# Reshaping a minibinder against a DUF3168 protein

The surface this binder covers is mostly β-strand, with hydrophobic side chains lying among threonines and positively charged residues. It belongs to a DUF3168 domain-containing protein from Bacillaceae, and the 74-residue minibinder meets it with two helices.

Target sequence: MNKVIEIRKAIQSAIKEAHPNVHFENAPDDAAYPYIVYNLPDSLNNGTLENFVLEVDGWDHPDNGDSTALEMMMDTVDKAMNRKTFVIAPDLFFTIYRDSRETITEKDKRLKHRRYTYQARTYGE

Starting binder: SNIKYSKEEKAVFRAIVAVLHAIDSVLSEKIMDVLAKLDKDPHNPKLQKELKDLVATLGTVSKMIASLREMIAN

All structures and shifts in binding here come from computation, not experiment. Each candidate makes one change to the binder and is compared with the running best, initially the starting design.

## S28I

Problem: Does isoleucine suit position 28 on helix 1?

Solution: S28I is expected to reduce affinity sharply. Serine rests against target K84 and hydrogen-bonds to the backbone of T85. Isoleucine, which yields no reliable pose, is bulkier and lacks a hydroxyl, and either difference could matter.

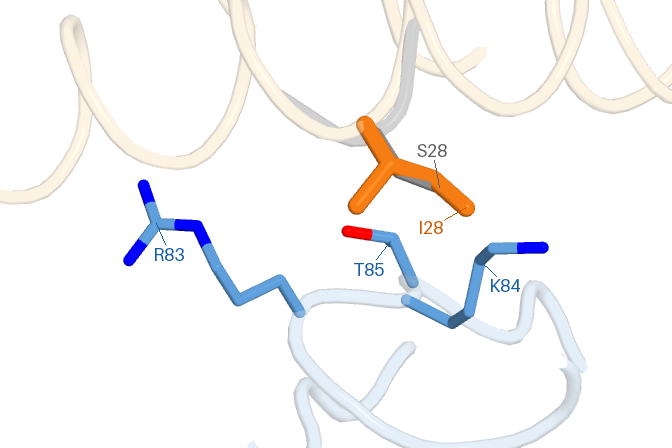
S28I overlaid on the earlier pose, with the old side chain gray, the new one orange and target R83, K84 and T85 blue. The close-ups each come from a single predicted structure, whose polar contacts are dashed; the discussion ignores those that don't recur across predictions.

## R69Y

Problem: What does tyrosine do in place of R69 on helix 2?

Solution: Predicted binding is greatly reduced. Arginine forms a salt bridge with target E17, while the variant cannot be placed confidently. The rigid ring may fit poorly here.

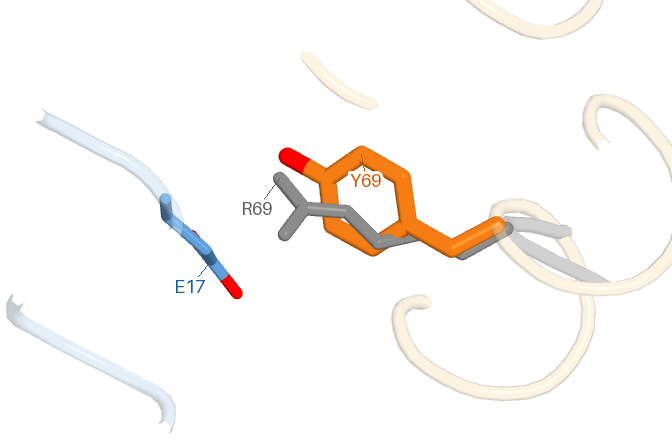
R69Y overlaid on the earlier pose, beside target E17.

## L35I

Problem: Can L35 on helix 1 give way to its isomer?

Solution: Predicted binding is reduced. Leucine nestles against target F93 and Y123, and with isoleucine the pose becomes uncertain. Both are hydrophobic, so shape probably matters.

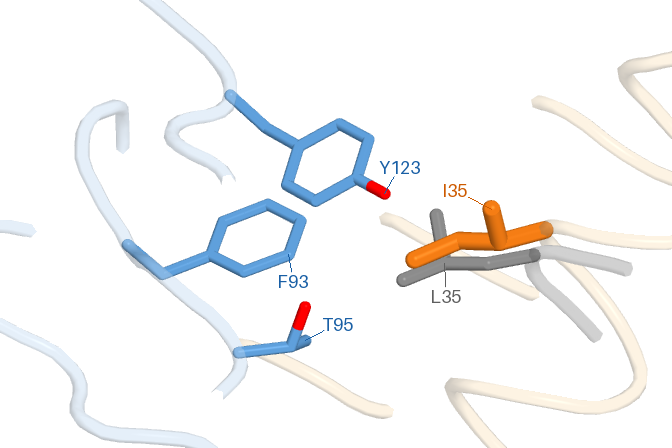
L35I with target F93, T95 and Y123.

## M32K

Problem: How does lysine fare at position 32 on helix 1?

Solution: Expected affinity falls steeply. Methionine lies against target R83, K84, T95 and Y97. Lysine gives no dependable pose, plausibly because R83 and K84 repel its positive charge.

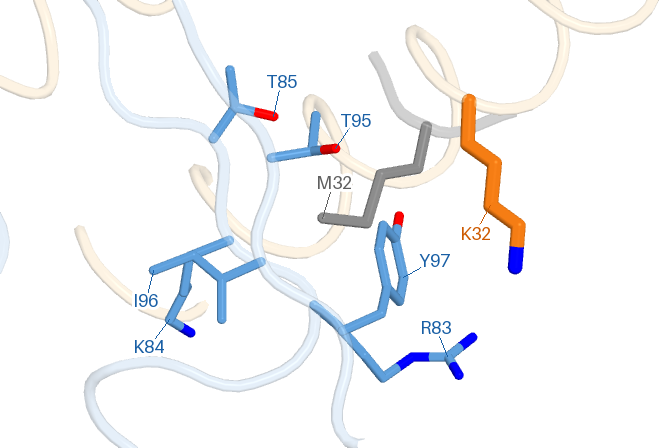
M32K with target R83, K84, T95 and Y97.

## V55D

Problem: What if V55 on helix 2 becomes aspartate?

Solution: Predicted binding is strongly reduced. Valine touches target V87 and F93, where burying a charge would probably be costly. No convincing complex emerges.

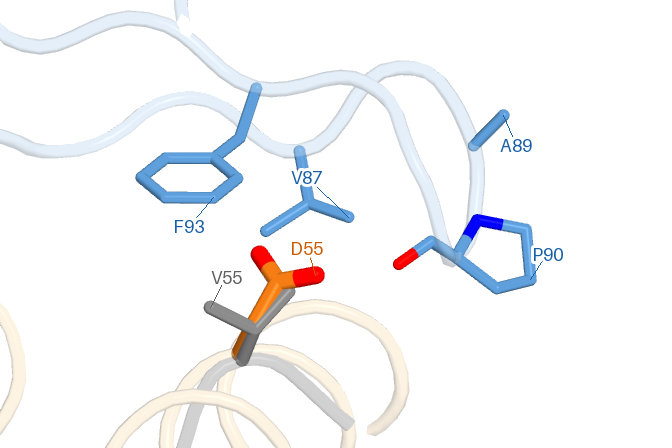
V55D overlaid on the earlier pose, near target V87 and F93.

## S28Y

Problem: Does tyrosine suit the binder's position 28?

Solution: S28Y is expected to reduce affinity greatly. Serine's fit against target K84 and T85 gives way to an unresolved pose. Taken with S28I, this suggests there is little room here.

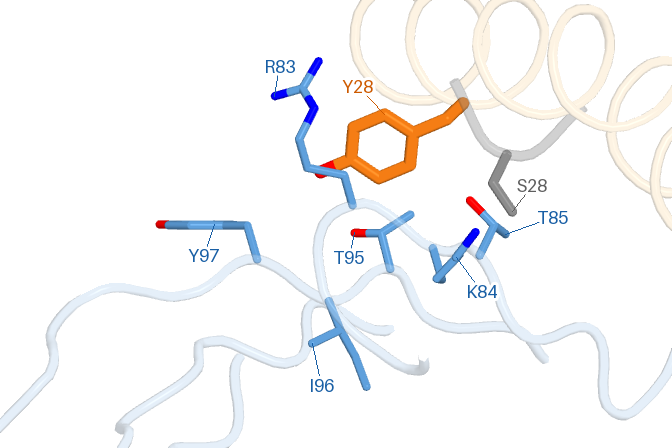
S28Y with target R83, K84 and T85.

## V55A

Problem: What follows from trimming binder V55 to alanine?

Solution: Predicted binding is reduced. Alanine keeps target F93 but loses V87. The pose shifts, adding contacts at binder S28 and L35 while breaking hydrogen bonds from H21 and S25. Valine seems to fill this hydrophobic patch better.

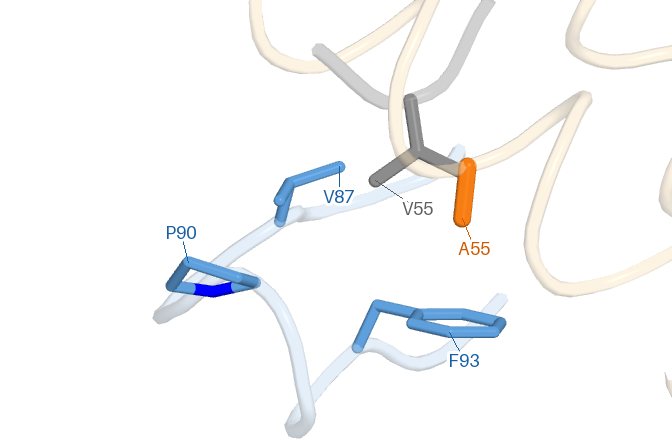
V55A with target V87, P90 and F93.

## L58R

Problem: How does arginine fare at position 58 on helix 2?

Solution: Expected affinity drops sharply. Leucine covers target T85 and V87, whereas arginine leaves the binder without a trustworthy placement. A long, charged side chain probably suits this largely nonpolar spot poorly.

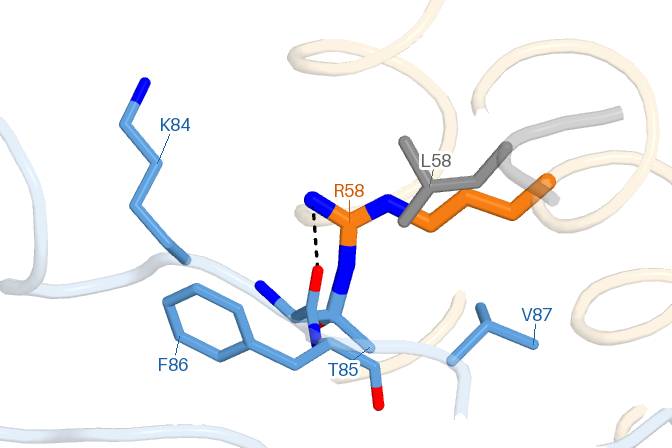
L58R with target K84, T85 and V87.

## R69Q

Problem: What does glutamine do in place of binder R69?

Solution: R69Q is expected to enhance affinity and becomes the running best. Glutamine trades the salt bridge with target E17 for a hydrogen bond and close packing. The charge appears dispensable, so tyrosine's problem was more likely its shape.

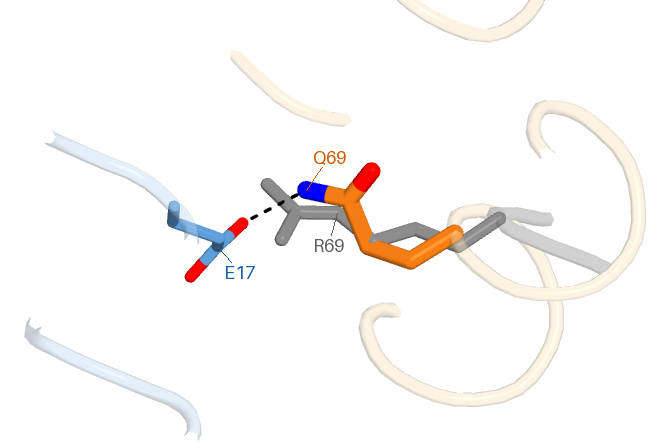
R69Q beside target E17.

## L58Y

Problem: What if binder L58 becomes tyrosine?

Solution: Predicted binding is essentially unchanged, so leucine stays. Tyrosine still covers target T85 and V87 and adds a hydrogen bond to the T85 backbone. As the pose shifts, binder S28 gains hydrogen bonds while H21 and S25 lose theirs, perhaps an even trade.

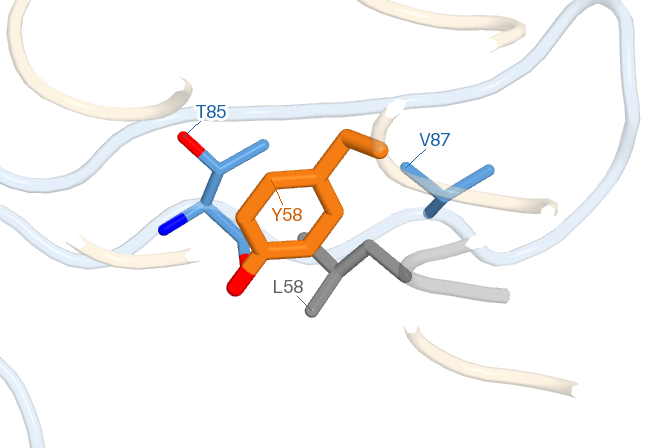
L58Y with target T85 and V87.

## E29I

Problem: Does isoleucine suit position 29 on helix 1?

Solution: Predicted binding is greatly reduced. Glutamate leans on target R83 and forms a salt bridge with it. Isoleucine cannot pair with that charge, which may explain why no clear pose is found.

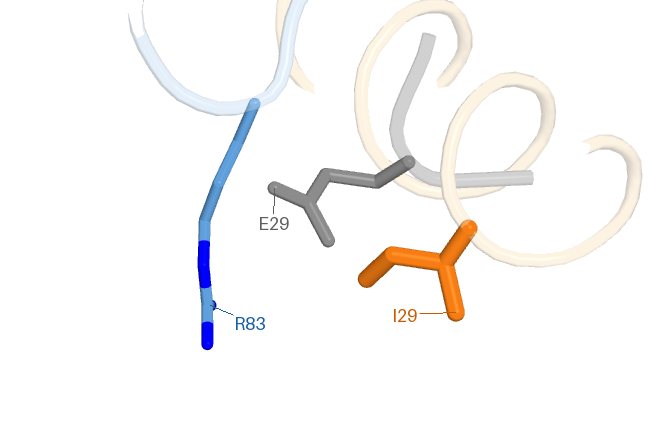
E29I beside target R83.

## S25Q

Problem: What follows from lengthening S25 on helix 1 to glutamine?

Solution: The change is expected to reduce affinity. Serine hydrogen-bonds to target K84, while glutamine only grazes R83 and K84. Its longer reach seems to misplace the polar group.

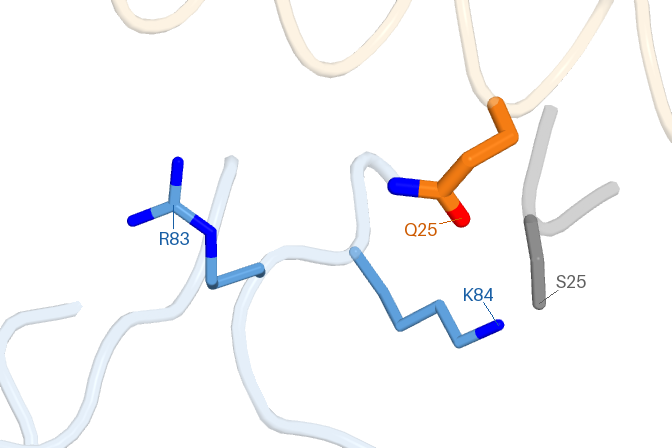
S25Q with target R83 and K84.

## L51A

Problem: How does alanine fare at position 51 on helix 2?

Solution: Predicted binding is about the same, and leucine is kept. Alanine still reaches target F93 in a shifted pose, where binder L35 exchanges target Y123 for T95 and R121. That rearrangement may offset the lost bulk.

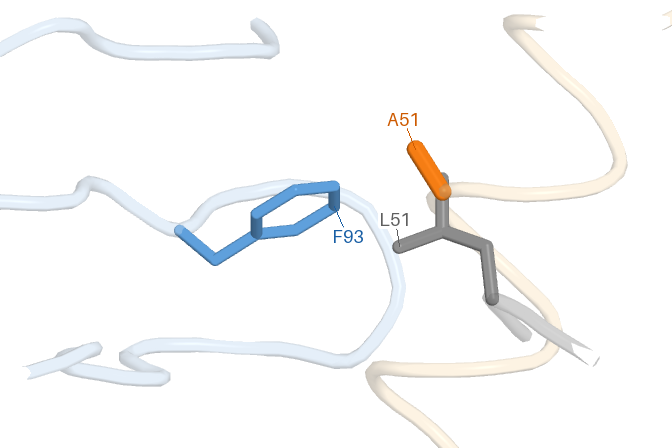
L51A beside target F93.

## H21F

Problem: What if H21 on helix 1 becomes phenylalanine?

Solution: Expected affinity is much reduced. Histidine hydrogen-bonds to target E17, which phenylalanine cannot do, and the variant's pose is uncertain. Yet L58Y and L51A lose that bond without a net penalty, so the contacts do not fully explain this result.

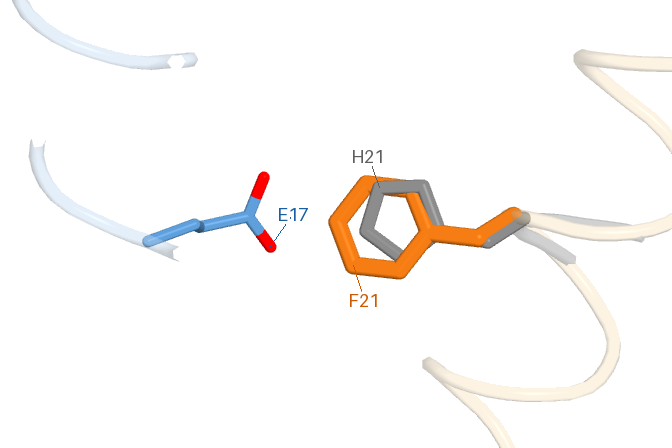
H21F overlaid on the earlier pose, beside target E17.

## G59W

Problem: What does tryptophan do in place of G59 on helix 2?

Solution: Predicted binding is improved, and G59W joins R69Q in the running best. Glycine scarcely reaches target V87, but tryptophan spreads across V87, I88, A89 and P90. The pose shifts, bringing binder L35 onto target L49 and removing the hydrogen bonds of binder H21 and S25. The added hydrophobic burial probably outweighs those losses.

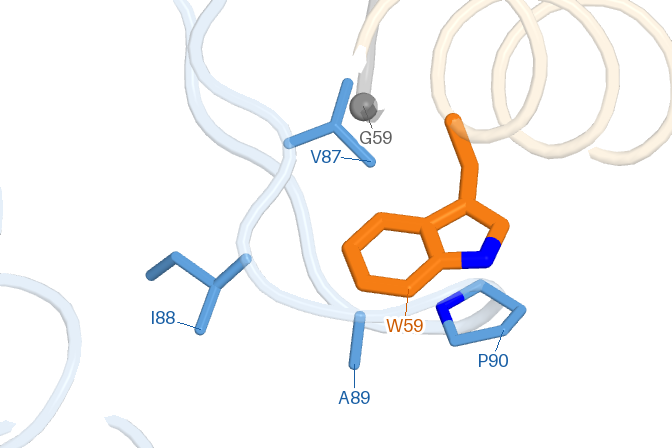
G59W with target V87, I88, A89 and P90.

## L58T

Problem: Does threonine suit the binder's position 58?

Solution: L58T is expected to enhance affinity and is carried forward. Threonine keeps target V87 and releases T85, which binder I31 now touches instead of target F93. A smaller neighbor may suit binder W59, though the contacts alone do not settle the reason.

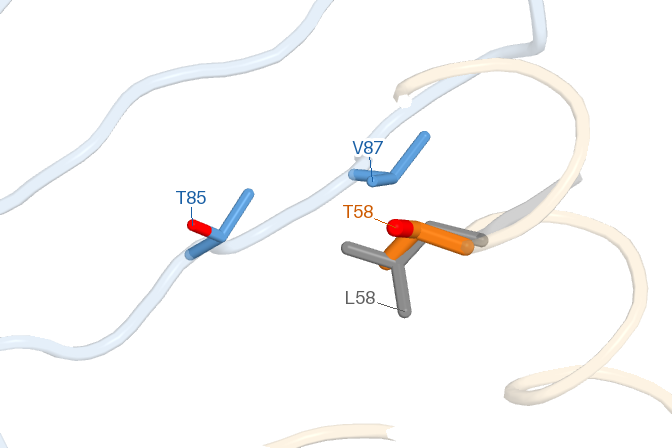
L58T with target T85 and V87.

## L35S

Problem: What if binder L35 becomes serine?

Solution: Predicted binding is sharply reduced. Leucine now sits among target L49, F93, T95 and R121. Small, polar serine probably cannot fill that space, and no reliable complex results.

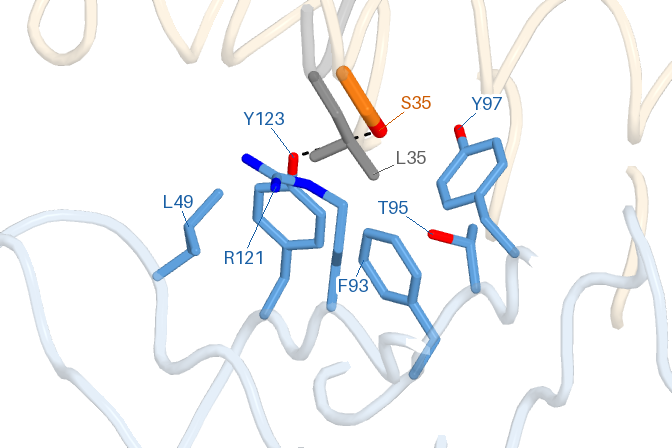
L35S with target L49, F93, T95 and R121.

## L51K

Problem: How does lysine fare at the binder's position 51?

Solution: L51K is expected to reduce affinity greatly. Leucine lies against target F93 and Y123. In a different pose, lysine hydrogen-bonds to target T48 and forms a salt bridge with E125. Since alanine was tolerated earlier, the likely trouble is placing a charge against the aromatic rings.

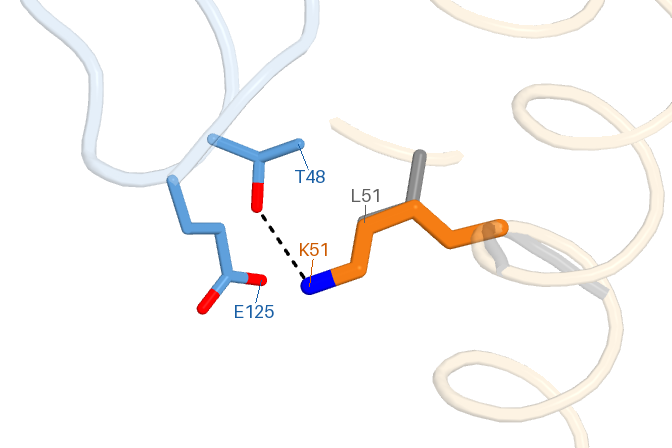
L51K with target T48 and E125, the old binder overlaid on the new pose.

## L35D

Problem: What does aspartate do in place of binder L35?

Solution: Predicted binding is heavily reduced. Leucine's contacts with target L49, F93, T95 and R121 give way to an uncertain pose. Aspartate could in principle pair with R121, but the hydrophobic neighbors appear to matter more.

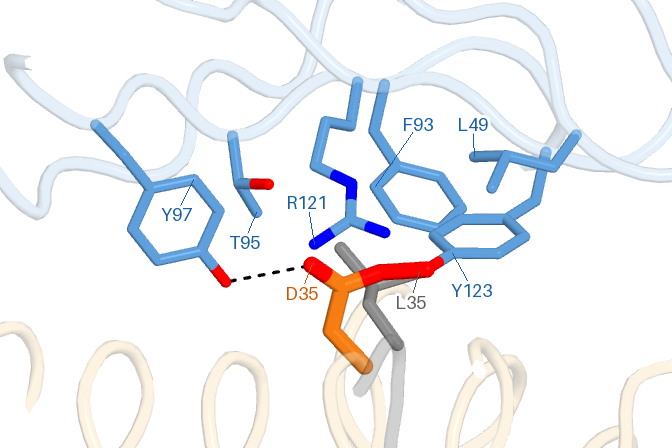
L35D with target L49, F93, T95 and R121.

## The resulting design

The overall best is L58T/G59W/R69Q, whose predicted binding is greatly improved over the start and whose interface is modelled with confidence.

Final sequence: SNIKYSKEEKAVFRAIVAVLHAIDSVLSEKIMDVLAKLDKDPHNPKLQKELKDLVATTWTVSKMIASLQEMIAN

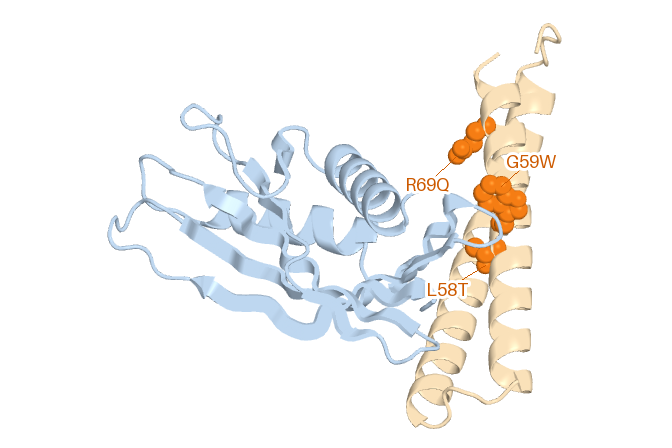
The final complex, with the target pale blue, the binder pale orange and the L58T/G59W/R69Q side chains as orange spheres.

## What this target wants

The predictions favor hydrophobic cover for the target's strands. On the binder, that means leucine at 35 against target L49 and F93, valine at 55 against V87 and F93, and tryptophan at 59 across V87 to P90. Binder position 51 accepts leucine or alanine, and threonine is preferred to leucine at 58 when W59 is present.

Around target R83 and T85, the predictions favor a small hydrogen-bonding serine at binder 28, a salt-bridging glutamate at 29 and an uncharged methionine at 32. They also favor binder H21, S25 and Q69 over the alternatives tried, although none is among the final interface contacts.

The changes to avoid, judging by predicted binding, are charges like those tried at binder 32, 35, 51, 55 and 58, bulk at 28, loss of the acid at 29, a smaller side chain at 55, and even a subtle reshaping of L35.